# Comparing minibinders for a bacterial dehydratase

The target is 3-hydroxyacyl-[acyl-carrier-protein] dehydratase from Cytophagales, an enzyme of fatty acid synthesis. The site combines the edge of a β-strand, the start of a helix and neighbouring loops rich in hydrophobic side chains.

Target sequence, possibly one domain of the protein: MLLDNFYSITKKELSAGAGTAVIAINAEHKILQGHFPGQPVVPGVCMMQIVRELTEMAVSKKLRIIEGDNLKFLSIIDPRQNSEIEVTLTTKEENDTYIVTATLFAGATIFFKFKGTLQAI

Starting design, an 82-residue minibinder: QPEEEILKVRIALSLLSLETFLSQISKSEIEKLRKAVEKGEKTLFQVQIINGGVTFNIEFELMPAGIKFLLSAIEKFKKENQ

The two are predicted to dock like this:
């Protein structure tokens, strides 16, 4: 779990259907020391896991990602320059699955867009 | 500029090892990239990768410099694994 280790939530309004959050990345985390020395960049797997963890909060269920329908890497996240990241989240329940979209951004800069299918476990 | 394009590819590859990503890129995707470089055009690069039984469809926009870098990495990988 990355919450309260790699990132923290500074603000949230998370519910089924639609939600928002603001997160703060721990720029001193050792993941960022190795990725990459001299230029910290938030890894794609961390962005994916943040989306899953925020979705779990929004729907109050444990989830696994079963498909990454569309992942768009639009700009790098350097946590020294972007200490707070804004998140928008939508969920649509279809049986035991959730169609999830998420956008990670700061102001006008969009870093990552996610569309995927998550499943209750 | 070219350094940022390279970082975008590396971020996407953090889902998989570089070797796994390079081994799963299709010939049609490679040809699309070659045509974009020939025309001096940016392109929307799309790749499907499988990790842990889960399919990920990855998309990012590459300028010609980033495309050239990616093609060079692909060619080096395939040459080393013949």
């Amino acid at each position: 779990m990355l919450l309260d280790n790699f990132y923290s939530i500074t603000k949230k309004e998370l519910s089924a259907g639609a939600g928002t959050a603001v997160i703060a990345i721990n720029a001193e985390h050792k993941i960022l020391q190795g990725h990459f020395p001299g230029q910290p960049v938030v890894p794609g797997v961390c962005m994916m896991q943040i989306v899953r963890e925020l979705t779990e909060m929004a729907v109050s269920k444990k989830l696994r990602i079963i498909e990454g329908d569309n992942l768009k890497f639009l700009s790098i996240i350097d946590p020294r320059q972007n200490s707070e990241i804004e998140v928008t989240l939508t969920t649509k329940e279809e049986n035991d699955t959730y169609i999830v979209t998420a956008t990670l951004f700061a102001g006008a800069t969009i870093f990552f867009k996610f569309k995927g299918t998550l499943q209750a476990i | 500029q070219p350094e940022e394009e390279i970082l975008k590819v590396r971020i996407a590859l953090s889902l998989l090892s570089l070797e796994t990503f390079l081994s799963q890129i299709s010939k049609s995707e490679i040809e699309k990239l070659r045509k974009a470089v020939e025309k001096g055009e940016k392109t929307l690069f799309q790749v499907q990768i499988i990790n842990g039984g889960v399919t990920f469809n990855i998309e990012f926009e590459l300028m010609p410099a980033g495309i050239k870098f990616l093609l060079s990495a692909i060619e080096k990988f395939k040459k080393e694994n013949q």

The binder's first helix lies against target Phe36, Val41, Phe73 and Ile76, while its second strand pairs with the target backbone at Gly68, Leu71 and Phe73. All structures here are predictions, and every outcome is computed from them rather than measured. Each step makes one mutation in the best binder so far, called the incumbent.

## 1. What does Arg10→Met do in the binder's helix?

Result: The variant scores about level with the starting design, which remains the incumbent. Methionine rests against target Phe36 as arginine does, suggesting that this contact needs no charge. Binder Ala12 loses touch with target Phe73, and binder Ser14 loses its hydrogen bond to target Gly44, at no evident cost.

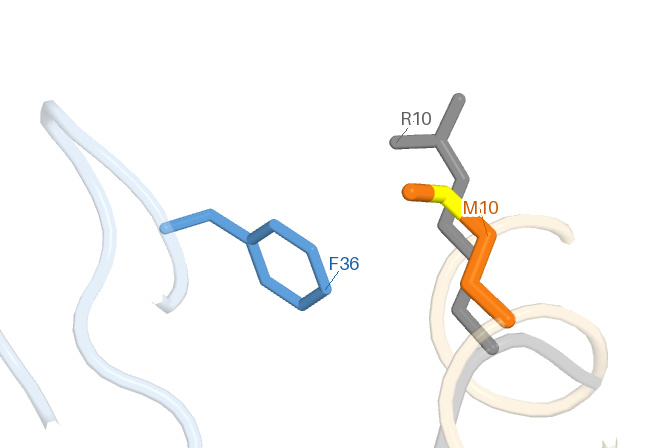
Arg10→Met beside target Phe36, with the old side chain gray, the new one orange and the target blue. Only one of the repeated predictions is pictured each time, with dashes for its possible hydrogen bonds; only those that persist from model to model count as bonds in the text.

## 2. How does Glu59→Gln fare on the pairing strand?

Result: It scores about the same as the incumbent, so Glu59 stays. Glutamine gives up the hydrogen bond to target Asn70 but keeps the backbone bonds to target Leu71 and Phe73 and the contact with Lys72. Neither the charge nor the Asn70 bond appears essential.

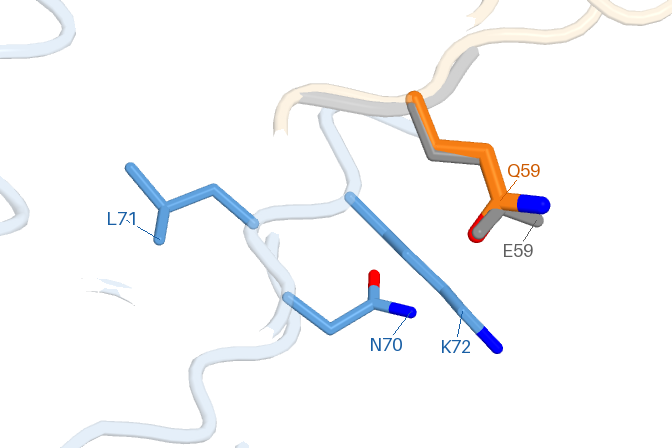
Glu59→Gln with target Asn70, Leu71 and Lys72.

## 3. What happens with Asn57→Lys on the same strand?

Result: The score hardly moves, and Asn57 is retained. Lysine preserves the backbone pairing with target Gly68 and Leu71. It still touches target Asp69, though it lacks asparagine's hydrogen bond to that residue's backbone and forms no salt bridge in exchange.

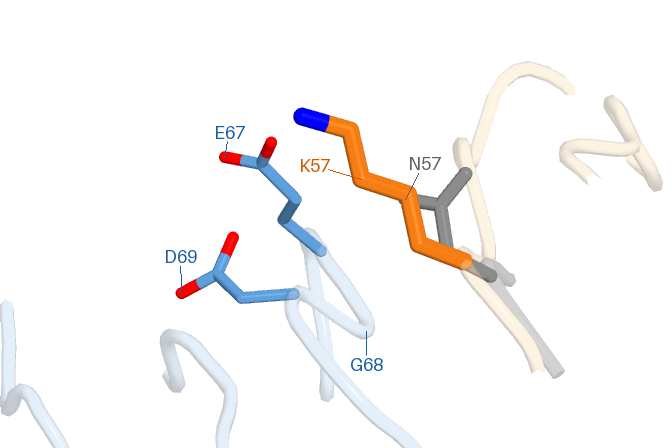
Asn57→Lys near target Glu67, Gly68 and Asp69.

## 4. Does Phe60→Met make a difference?

Result: This design scores above the incumbent and replaces it. Both side chains reach from the strand to target Phe73, while binder Phe56 loses a contact with target Leu71. Flexible methionine may fit against Phe73 more easily than a rigid ring, but the contacts alone do not explain the gain.

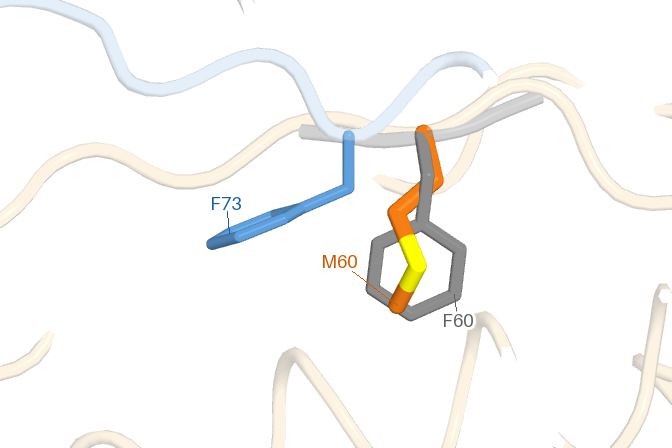
Phe60→Met next to target Phe73.

## 5. How does Glu59→Leu compare?

Result: Leucine scores below the incumbent and is dropped. The backbone pairing and the contact with target Lys72 survive, but the hydrogen bond to target Asn70 goes, and binder Met60 parts from target Phe73. Since glutamine loses the same bond without penalty, the likelier problem is a nonpolar side chain among polar neighbours.

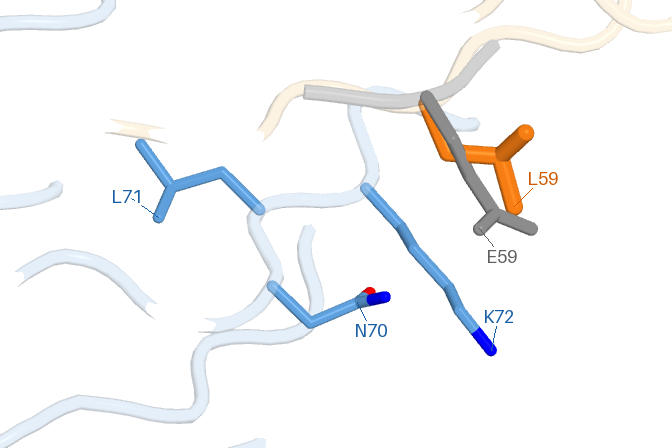
Glu59→Leu alongside target Asn70, Leu71 and Lys72.

## 6. What about Glu59→Trp?

Result: The mutation scores below the incumbent, leaving Glu59 in place. Tryptophan keeps the strand paired and reaches target Leu74 as well as Lys72, but it loses the Asn70 bond, and binder Ile58 loses contact with target Leu71. Together, the variants at position 59 suggest that polarity matters more here than added hydrophobic surface.

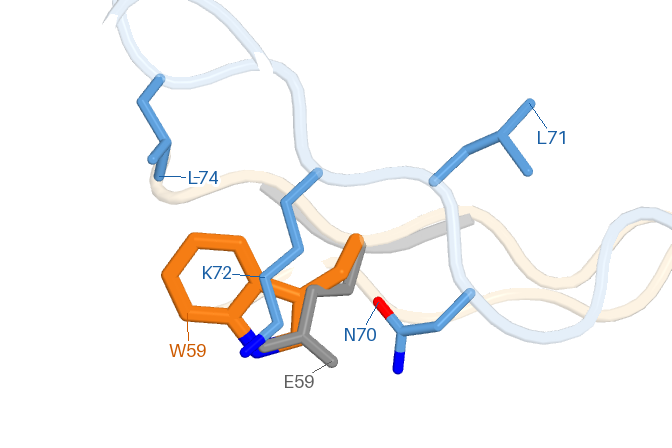
Glu59→Trp with target Asn70, Leu71, Lys72 and Leu74.

## 7. What is the effect of Arg10→Lys?

Result: The two designs score about alike, and Arg10 stays. Lysine also leans on target Phe36, while binder Ile11 gains a contact with target Pro43 and a backbone bond to Gly44. Arginine, methionine and lysine all offer a long, flexible chain, which may be all that Phe36 requires.

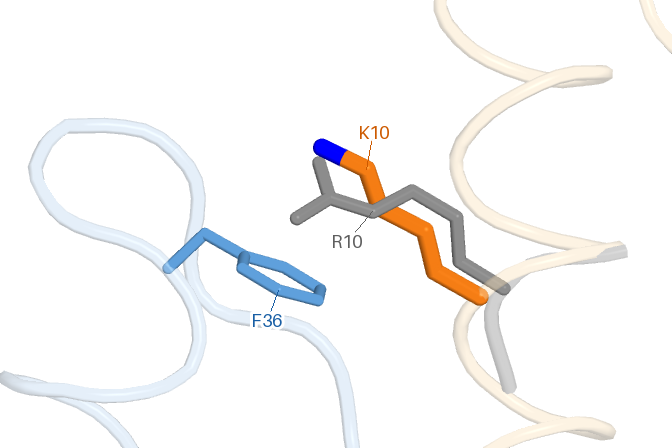
Arg10→Lys beside target Phe36.

## 8. How does Glu4→Leu fare near the start of the helix?

Result: It scores on a par with the incumbent and is not kept. Either residue touches target Ile76. Leucine looks like the better chemical match for isoleucine, yet it picks up no further partner.

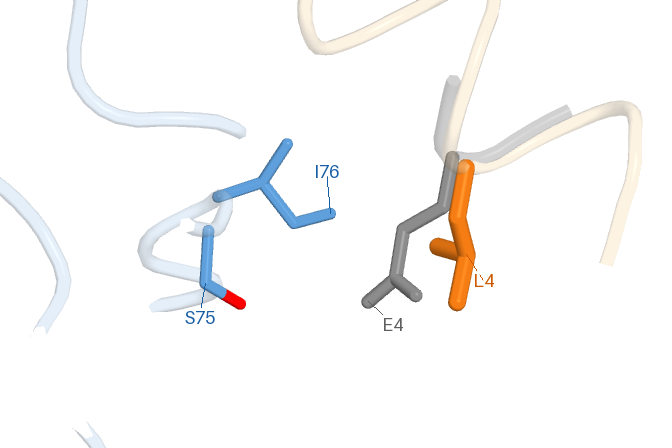
Glu4→Leu near target Ser75 and Ile76.

## 9. What does Ile11→Gln do on the helix's contact face?

Result: The variant scores far above the incumbent and takes over, carrying Met60 with it. Glutamine retains isoleucine's contacts with target Val41, Phe73 and Ile76, adds Met47, and hydrogen bonds to the backbone of Val42. Its own backbone bonds to target Gly44.

Nearby, binder Ser14 gains contacts with target His35 and Pro43 and a backbone bond to Val45, although binder Leu15 and Ile58 lose touch with target Gly44 and Leu71 respectively. The likely lesson is that this hydrophobic pocket also presents polar backbone groups, which an amide can satisfy and a hydrocarbon cannot.

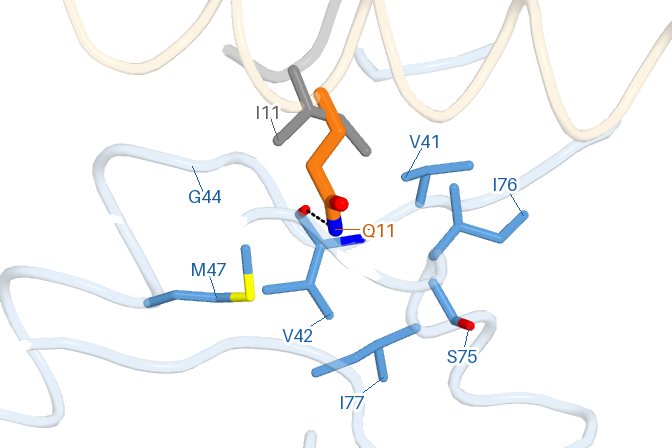
Ile11→Gln among target Val41, Val42, Gly44, Met47 and Ile76.

## 10. Does Glu4→Asn matter?

Result: The score is essentially unchanged, so Glu4 remains. The shorter asparagine only grazes target Ile76, where glutamate makes fuller contact. With leucine also neutral, this position appears to contribute little.

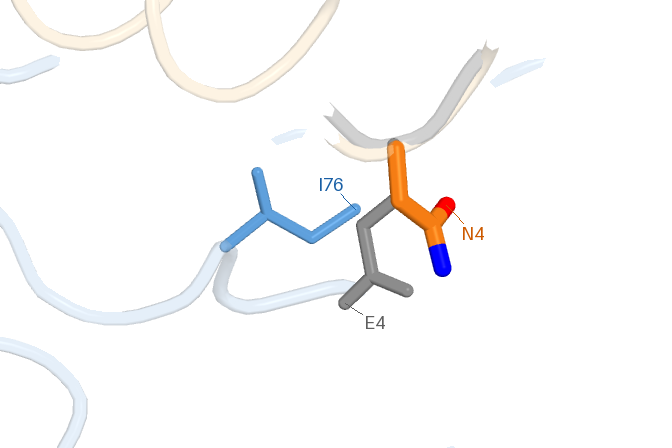
Glu4→Asn next to target Ile76.

## 11. How does Asn57→Met compare?

Result: Methionine scores below the incumbent and is set aside. Strand pairing holds, but the hydrogen bond to the backbone of target Asp69 disappears. Lysine loses that bond harmlessly in an earlier incumbent, so the cause may be lost polarity or changes along the helix: binder Ser14 lets go of target His35 and Val45, and binder Leu15 of target Phe73.

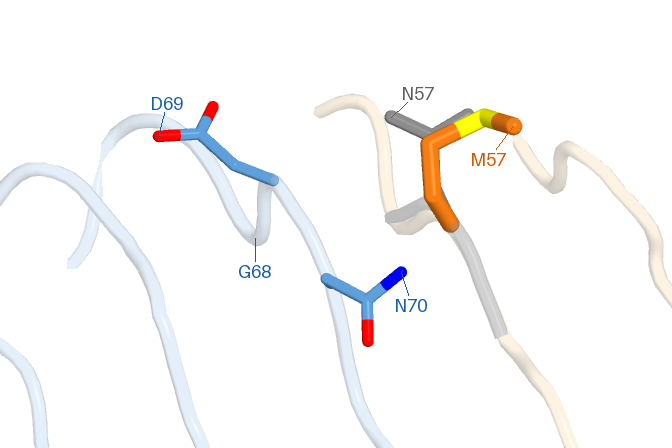
Asn57→Met with target Gly68, Asp69 and Asn70.

## 12. What does Leu16→Phe do in the loop after the helix?

Result: It scores above the incumbent, and Phe16 is carried forward with Gln11 and Met60. Neither residue touches the target consistently. Elsewhere, binder Phe56 gains contacts with target Ile65 and Gly68, while binder Ser14 loses its bond to target Val45 and binder Asn57 no longer rests against target Asp69. Any benefit is probably indirect, perhaps through how the binder's helix and strand sit together.

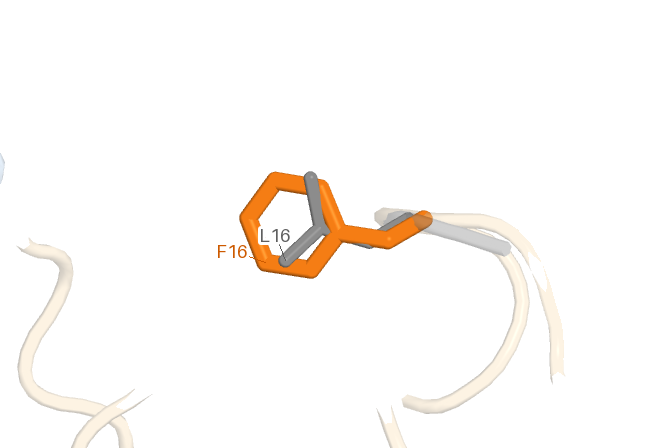
Leu16→Phe, with no target residue near enough to draw.

## 13. What happens with Leu7→Phe in the helix?

Result: This variant scores below the incumbent, so Leu7 stays. Both side chains meet target Phe36, Gln39, Val41 and Ile76, which leaves the drop unexplained by contacts. A broad, rigid ring may fit less comfortably between these loops.

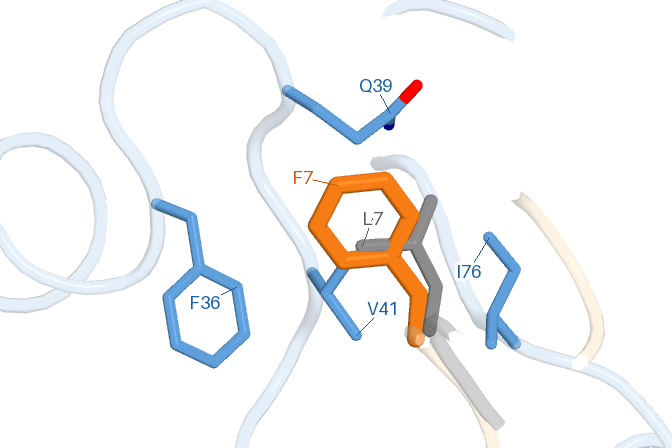
Leu7→Phe among target Phe36, Gln39, Val41 and Ile76.

## 14. How does the strand respond to Thr55→Pro?

Result: Proline scores roughly even with threonine and is not adopted. The backbone bond to target Gly68 persists, plausibly because it uses the carbonyl oxygen, which proline still offers. Binder Asn57 regains contact with target Asp69 as binder Val54 loses target Glu67.

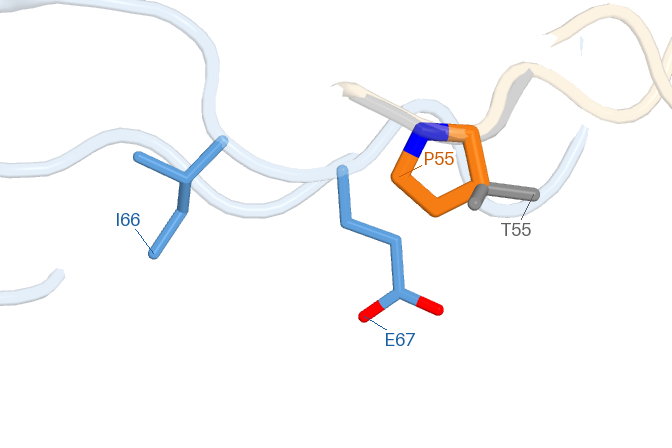
Thr55→Pro near target Ile66 and Glu67.

## 15. What is the effect of Leu7→Arg?

Result: The design scores about level with the incumbent, which stands. Of leucine's target partners, arginine keeps only Ile76. It adds a hydrogen bond to the backbone of target Pro40 and a salt bridge with Asp78, but approaches the like-charged Arg80.

Binder Gln11 trades its bond to target Val42 for bonds to the backbones of Ser75 and Ile77, and binder Lys8 bonds to the backbone of target Leu74. The gains and losses seem to cancel.

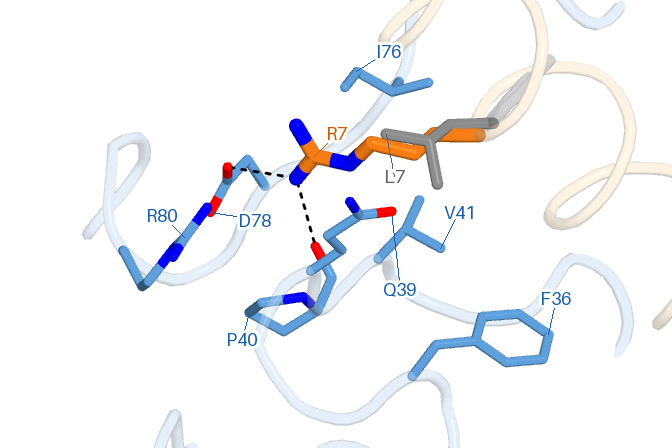
Leu7→Arg with target Phe36, Pro40, Ile76, Asp78 and Arg80.

## 16. How does Ile58→Trp fare on the strand?

Result: Tryptophan scores far below the incumbent and is rejected. It touches target Leu71 in addition to isoleucine's partner, Phe73, but binder Leu15 loses Leu71 and binder Val54 loses target Glu67. Binder Gln11 also switches its hydrogen bond from target Val42 to Ile77. The bulky indole probably crowds the region where the binder's helix and strand meet the target.

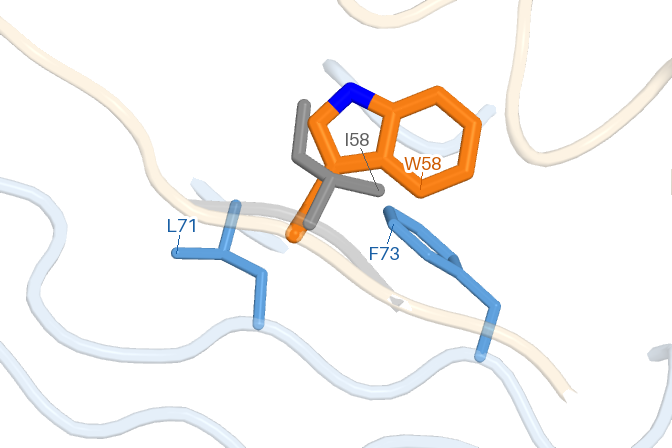
Ile58→Trp beside target Leu71 and Phe73.

## What this target wants from a binder

The best design combines Ile11→Gln, Leu16→Phe and Phe60→Met. It scores far above the start, and its interface is predicted with confidence.

Final sequence: QPEEEILKVRQALSLFSLETFLSQISKSEIEKLRKAVEKGEKTLFQVQIINGGVTFNIEMELMPAGIKFLLSAIEKFKKENQ

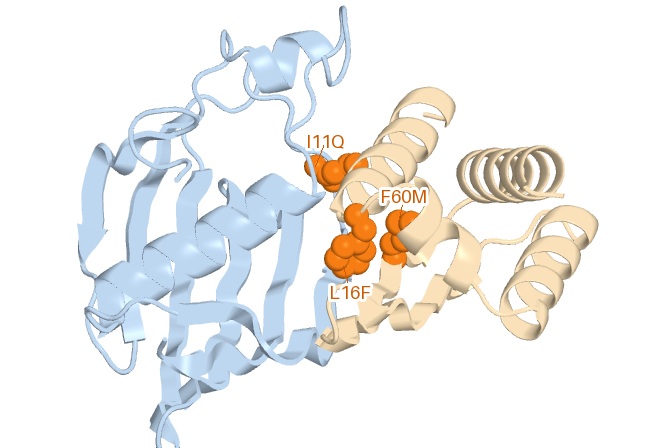
The final complex, with the target pale blue, the binder pale orange and the side chains that differ from the start as orange spheres.

On the binder's helix, the predictions favor glutamine at position 11, where it can both fill the pocket and hydrogen bond to the target backbone. Around it, Leu7 and Leu15 cover hydrophobic surface, and Ser14 bonds to target Gly44. Position 7 also tolerates arginine, position 10 accepts each long side chain tried, and position 4 is permissive. In the following loop, phenylalanine is preferred to leucine at 16.

On the binder's strand, the modelled interface rests on backbone pairing at positions 55, 57 and 59, with hydrophobic Val54, Phe56, Ile58 and Met60 supplying the packing. The predictions favor polar side chains at 57 and 59, and methionine over phenylalanine at 60. They argue against hydrophobic replacements at 57 and 59, phenylalanine at 7 and, most strongly, tryptophan at 58.